# Mutating a nanobody against Altered inheritance of mitochondria protein 24

The target was Altered inheritance of mitochondria protein 24, mitochondrial, from Dinophyceae.

Target sequence, possibly a single domain: MPFVGLYVKAELENVAKIEFAETTDWTLDVQQSSSDEIRERITINGQEEFEVPNSKGTANFIVKFEGAKAFSTMNMVVAGRKELKDMKTLKGVTLGVYPESAEGKMSLVAIFDCRGAEPCKWYPVGPFTVTSKGGKVFQDVDLSDEDGWCEYDEGSEMSVMISGVGFEFKVVK

Starting nanobody, numbered sequentially rather than by an antibody scheme: QVQLVESGGGLVQAGGSLRLSCAASGSISSFNQMGWYRQAPGKQRELVAAIFRSGSTDYADSVKGRFTLSRDNAKNTVYLQMNSLKPEDTAVYYCNVQDYLQYWGQGTQVTVSS

Folding the sequences together gives this model.
């Protein structure tokens, strides 16, 4: 039962937090656990449930890899799940948030329950929510531009910038 | 099951244009990807252009600026406008749609003569 964590890092200027709402579309490449077959830029959204064919279960994402006998699935893992209790990797972490205190460091933002498929790439296309240090909220943020994201908080007279966005997938223990 | 109907391939002189169409049948209201791949003789199949559920697009470097992918959601159809064609664009072009399963068209030959 592998839980796979998405860790994000970013360089922040005048940013209080980046939020990945429960309605976030997570755009990922996913690889079959037992081969080199990849499905590129699939979408997982924790608010969407699909019936698994020939099964009683549901999942946030379903795929059948070429030649596979069964469907592979992925589900978003919500905070408060029993399996997450006492995990060291969740100490000081709020799922769905990259806080200012994590700036420049990898911080866990999402967890996927993976069955037969594993994420291997993240596309930060959004839409995300960014809150400036001045309290201005920017909606519909896309962080995929390699040159970064930059806006102006007029009320606080500050530039608000995010750059150097990186990611890592790791099994969560 | 999704059926794909491709059209628009053919023979064209270098510098010319072609427009490929791929209509998807069936109920694919939440597909993850629609697009085009191509395979030239002796080469592996490669992505040419795709549009993803997010609305983002991806193009192979070799076709950027010359090819344009568009989508008509009401008709479940994608189009590939191919301008400034070069002999190296010669290949069989395959429509691809991904939902739970991956679906491929039969392929349409595009031949660009010098």
């Amino acid at each position: 039962m592998p839980f796979v964590g998405l860790y994000v890092k970013a360089e922040l200027e005048n940013v209080a937090k980046i939020e990945f709402a429960e309605t976030t579309d997570w755009t990922l490449d996913v690889q079959q656990s037992s081969s080199d077959e990849i499905r590129e830029r699939i979408t997982i959204n924790g608010q969407e449930e699909f019936e698994v064919p020939n099964s009683k279960g549901t999942a946030n994402f379903i795929v059948k890899f070429e030649g596979a006998k069964a469907f592979s699935t992925m589900n978003m893992v919500v905070a408060g799940r029993k399996e997450l209790k006492d995990m060291k990797t969740l100490k000081g972490v709020t799922l769905g948030v990259y806080p200012e205190s994590a700036e420049g460091k990898m911080s866990l933002v999402a967890i996927f329950d993976c069955r037969g498929a594993e994420p291997c790439k993240w596309y930060p296309v959004g839409p995300f929510t960014v809150t400036s240090k001045g309290g201005k909220v920017f909606q519909d943020v896309d962080l995929s531009d390699e040159d970064g994201w930059c806006e102006y908080d007029e009320g606080s007279e500050m530039s608000v910038m995010i750059s150097g966005v990186g990611f890592e997938f790791k099994v969560v223990k | 099951q999704v059926q794909l109907v491709e059209s628009g391939g053919g023979l064209v002189q270098a510098g010319g244009s072609l427009r490929l169409s791929c209509a998807a049948s069936g109920s694919i209201s939440s597909f993850n990807q629609m697009g085009w791949y191509r395979q030239a003789p002796g080469k592996q199949r490669e992505l040419v252009a795709a549009i993803f559920r997010s609305g983002s697009t991806d193009y192979a470097d070799s076709v950027k600026g010359r090819f344009t992918l568009s989508r008509d959601n009401a008709k479940n159809t994608v189009y590939l406008q191919m301008n400034s064609l070069k002999p190296e664009d010669t290949a069989v072009y395959y429509c691809n749609v991904q939902d739970y399963l991956q679906y491929w068209g039969q392929g349409t030959q595009v031949t660009v003569s010098s």

Every structure and binding outcome here was predicted, and nothing was measured.

## 1. N32Y/F52L/R53S

Computed binding went down sharply with N32Y/F52L/R53S. In the parent sequence, CDR1 residue N32 lay against target I42 and hydrogen-bonded to the T43 backbone. In CDR2, F52 touched target R41, and R53 formed a salt bridge with target E48. Serine could not keep that charge pair, but the mutant had no reliable pose, and no single mutation could be blamed.

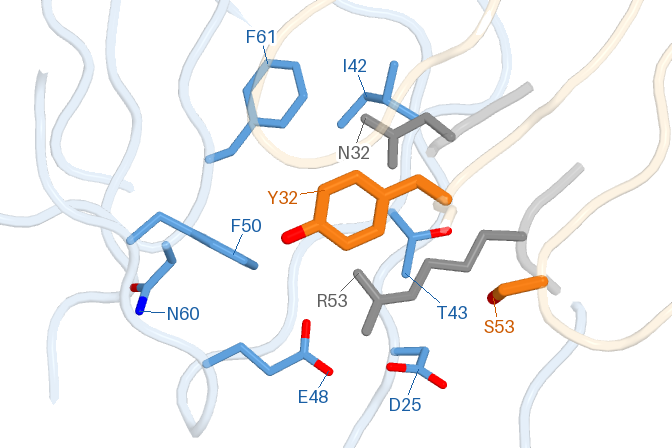
N32Y and R53S near target I42, T43 and E48, with old side chains gray, new ones orange and target residues blue. Throughout, dashed lines are the polar contacts of just the one model drawn; a bond that most other predictions lack is treated as absent in the text.

## 2. N32E

N32E alone sent computed binding down. The mutant could not be placed with confidence. Longer and negatively charged, glutamate lacks asparagine's side-chain hydrogen-bond donor, so it may have been a poor partner for the target's T43 backbone.

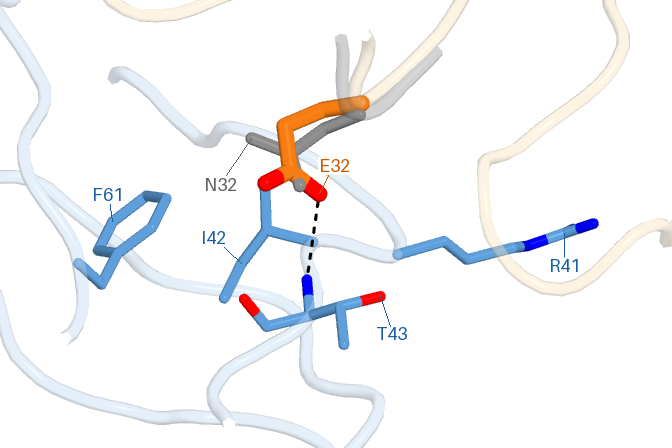
N32E beside target I42, T43 and F61.

## 3. Q102A

With Q102A in CDR3, computed binding went up greatly. Glutamine had only grazed target R39, whereas alanine settled against it, perhaps because a small side chain allowed a closer approach. Binder F52 gained contact with target T43, and binder R53 with target F50. The improvement came although binder L101 lost target F71 and binder D61 approached the like-charged target E146. This mutant became the parent sequence.

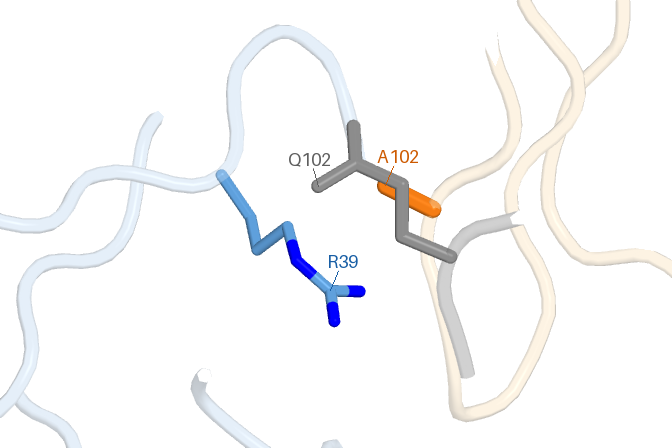
Q102A beside target R39.

## 4. S30K/Q33Y/L101I

S30K/Q33Y/L101I drove computed binding far down. In CDR1, S30 had made no lasting contact, while Q33 had hydrogen-bonded to the target's R41 backbone. CDR3 residue L101 had rested on target K64. A bulky tyrosine may have disrupted the backbone bond, though the mutant's placement was too uncertain to tell.

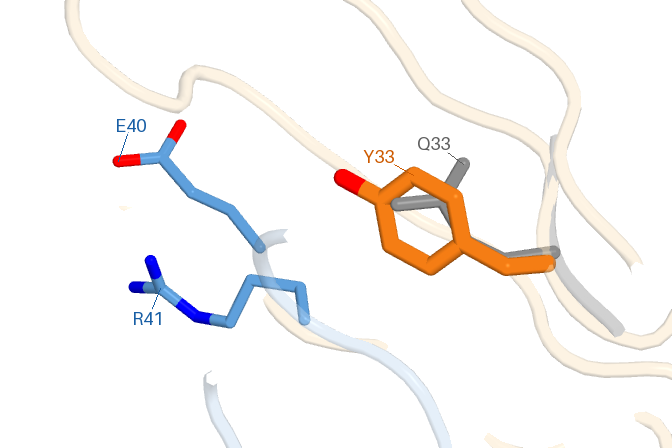
Q33Y overlaid on the parent's pose, near target E40 and R41.

## 5. N32Y/R53S/A102Q

For N32Y/R53S/A102Q, computed binding went down steeply. The mutant reversed the helpful alanine mutation, removed the arginine paired with target E48 and replaced the asparagine bonded to target T43. No dependable pose emerged, and all three changes could have contributed.

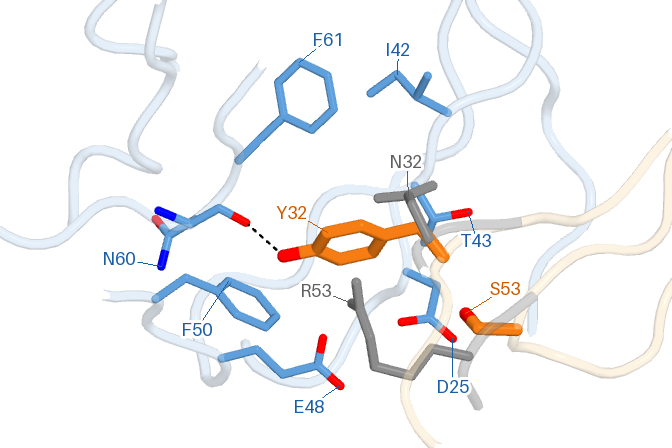
N32Y and R53S near target I42, T43, E48 and F50.

## 6. S54T

Computed binding went down with S54T in CDR2. Threonine kept serine's hydrogen bond to target D25 and added packing against that residue. The contacts did not explain the decline.

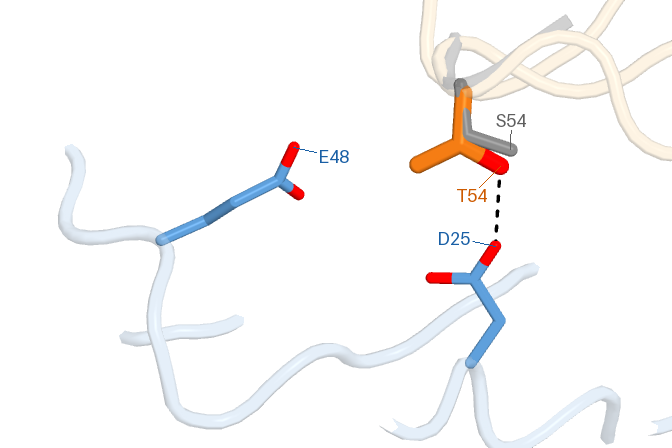
S54T near target D25 and E48.

## 7. N32E

N32E, now in the parent sequence carrying A102, took computed binding down a long way. Asparagine had again met target I42 and the T43 backbone, and the glutamate mutant again lacked a trustworthy pose. Losses in both backgrounds suggested that this site suited a short, neutral amide better than a longer acid.

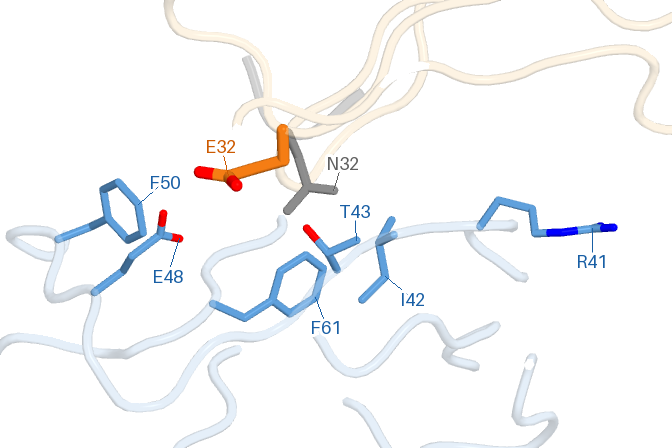
N32E overlaid on the parent's pose, near target I42, T43 and E48.

## 8. S54N/D58E/Y100I

The S54N/D58E/Y100I mutant brought computed binding down. In CDR2, N54 kept the hydrogen bond to target D25, and E58 kept the salt bridge to target R41. In CDR3, I100 preserved backbone bonds to target R39 and K64 and reached V63, but lost tyrosine's contact with target P53 and its bond to the E51 backbone. Binder F52 and R53 also lost target T43 and F50, respectively. An aromatic ring may have covered the hydrophobic patch better, although Y100I was not tested alone.

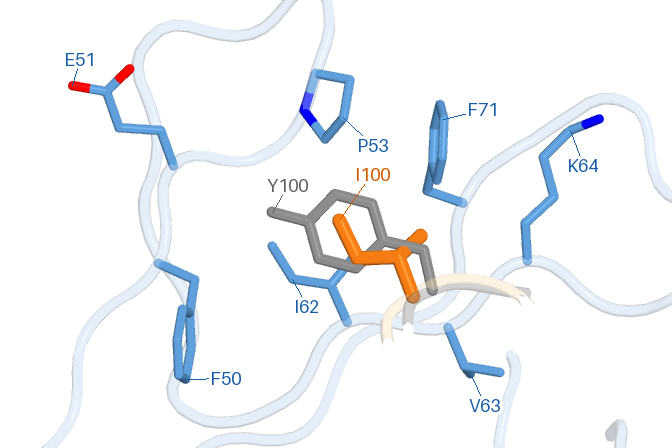
Y100I among target P53, I62, V63, K64 and F71.

## 9. Q33Y/F52L/S54T

After Q33Y/F52L/S54T, computed binding went down heavily. Binder Q33 had bonded to the target's R41 backbone, and the ring of binder F52 had spanned target T27, R41 and T43. S54T had already been unfavorable alone, and the larger drop suggested a further cost from one or both of its companions. The new contacts could not be established.

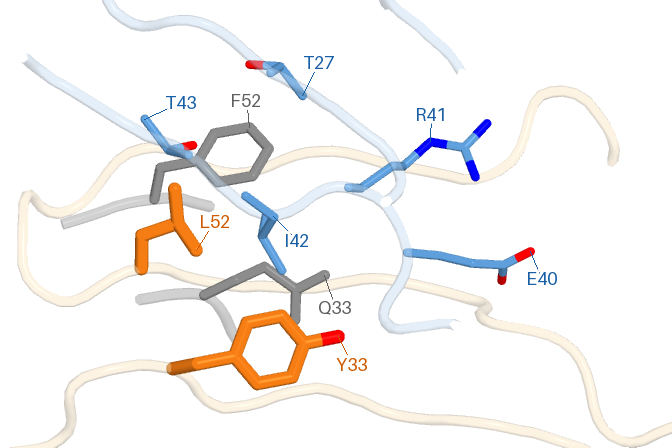
F52L and Q33Y near target T27, R41 and T43.

## 10. N32S/S56G/Q98P

N32S/S56G/Q98P pushed computed binding far down. Binder S32 touched target T43 but lost asparagine's backbone bond there and its contact with target I42. In CDR2, G56 gave up a faint contact with target D25. In CDR3, P98 traded glutamine's bond to the target's E40 backbone for a bond from its own backbone to target R39. Losing bonds to the target strand's backbone plausibly outweighed a new salt bridge between binder R53 and target D25.

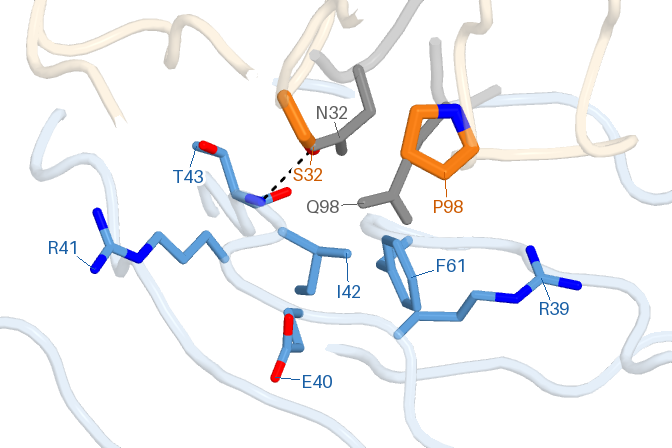
N32S and Q98P along target R39, E40, I42 and T43.

## 11. R53V/Q98Y/L101R

Computed binding went down markedly for R53V/Q98Y/L101R. Valine removed the charge that had paired with target E48, tyrosine replaced a partner of the target's E40 backbone, and arginine put positive charge where leucine had met target K64. Each was a possible cause, but no credible pose was available to distinguish them.

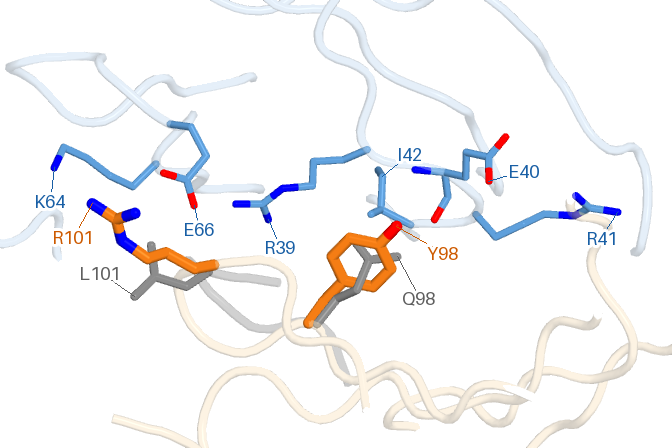
L101R and Q98Y overlaid on the parent's pose, near target R39, E40 and K64.

## 12. S56R/Y100F/L101V

S56R/Y100F/L101V moved computed binding up. Where serine had only brushed target D25, binder R56 hydrogen-bonded to target T27 and lay against V125. Binder F100 lost the hydroxyl bond to target E51, but kept its backbone bonds and ring contacts and added target F50. Binder V101 only skimmed target R39 and K64. Arginine's reach or phenylalanine's fit could have helped, though neither mutation was isolated. All three were carried into the new parent sequence.

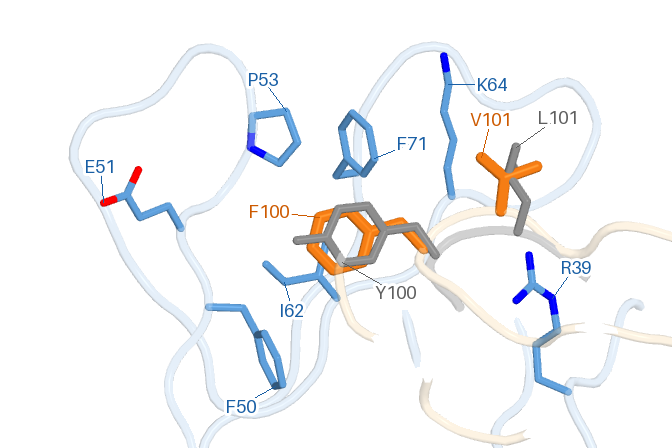
Y100F and L101V near target F50, P53, I62, K64 and F71.

## 13. R56Q/D58Y/A102W

With R56Q/D58Y/A102W, computed binding held about level. Binder Q56 bonded to the target's G126 backbone, Y58 replaced the salt bridge to target R41 with packing, and W102 stayed against target R39. Binder F100 lost its backbone bond to that same R39. These positions may have been tolerant, or gains may have offset losses. The parent sequence was retained.

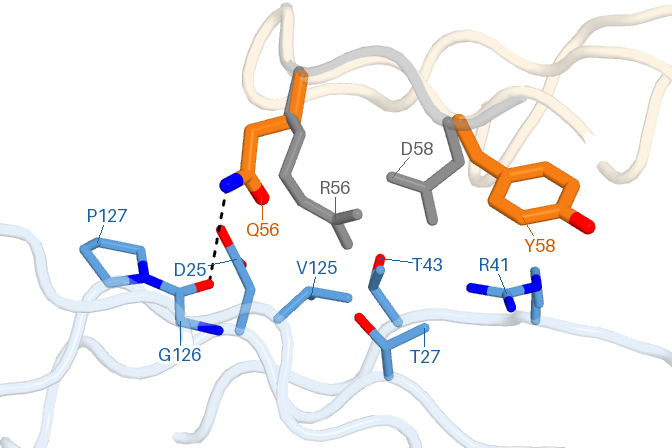
R56Q and D58Y near target T27, R41, V125 and G126.

## 14. R56W

On its own, R56W took computed binding down. Tryptophan lay against target P127 and D142, abandoning arginine's hydrogen bond to target T27 and its contact with V125. A flexible, polar side chain appeared to suit this site better than a rigid ring system.

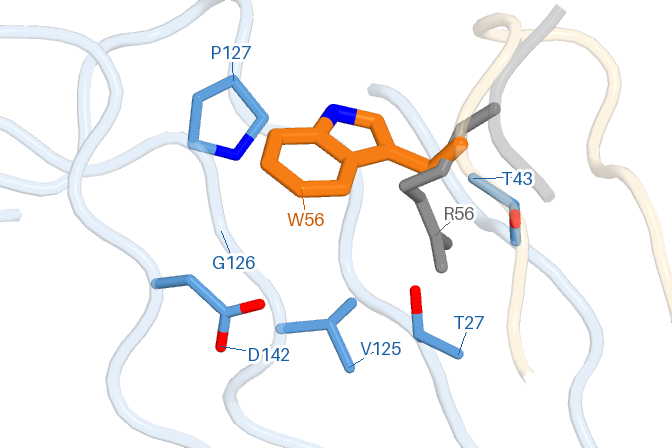
R56W near target T27, V125, P127 and D142.

## 15. N32M/R56K/F100M

Computed binding went down by a wide margin with N32M/R56K/F100M. The mutant gave up the amide bonded to target T43, the arginine reaching target T27 and the ring seated among target F50, P53, I62 and F71. Its placement was unresolved, so the cost of each mutation remained unknown.

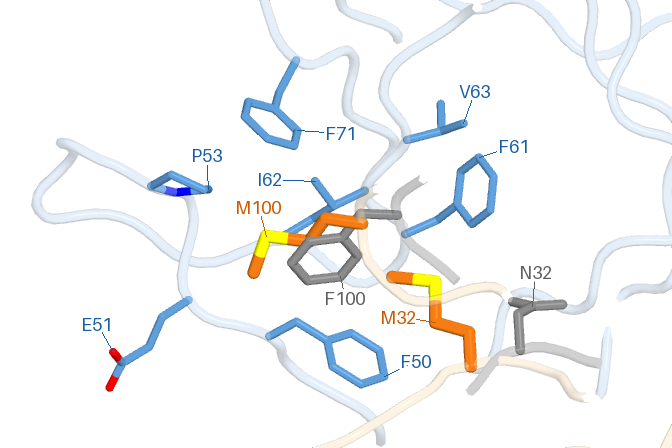
F100M and N32M near target F50, P53, F61, I62 and F71.

## The best design and what the predictions favored

Mutant 12 was the best overall, carrying S56R/Y100F/L101V/Q102A, with computed binding far above the start.

Final sequence: QVQLVESGGGLVQAGGSLRLSCAASGSISSFNQMGWYRQAPGKQRELVAAIFRSGRTDYADSVKGRFTLSRDNAKNTVYLQMNSLKPEDTAVYYCNVQDFVAYWGQGTQVTVSS

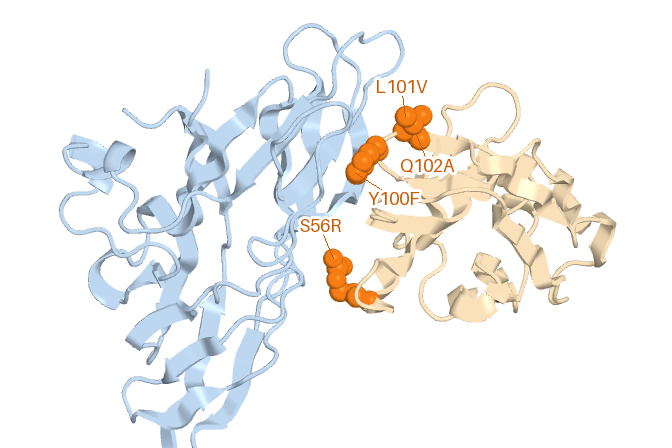
The final complex, with the target pale blue, the binder pale orange and side chains changed from the start as orange spheres.

The predictions favored a binder that followed the target strand from R39 to T43, with neutral amides at binder N32, Q33 and Q98 supplying hydrogen bonds. Every mutant that replaced one of these fared worse, though only N32 was changed alone. They also favored aromatic rings at binder position 100, against the target's hydrophobic F50, P53, I62 and F71, and at binder position 52, over target R41 and T43. Binder R53 supplied a positive charge opposite target E48. Evidence for both rings and for that charge came from combined mutations.

Alanine at binder position 102, beside target R39, gave the only gain traceable to one mutation, although tryptophan was tolerated there in combination, as was loss of the salt bridge from binder D58. A long, polar side chain seemed to suit binder position 56. The clearest binder substitutions to avoid were glutamate at 32, threonine at 54 and tryptophan at 56, each of which lowered predicted binding by itself.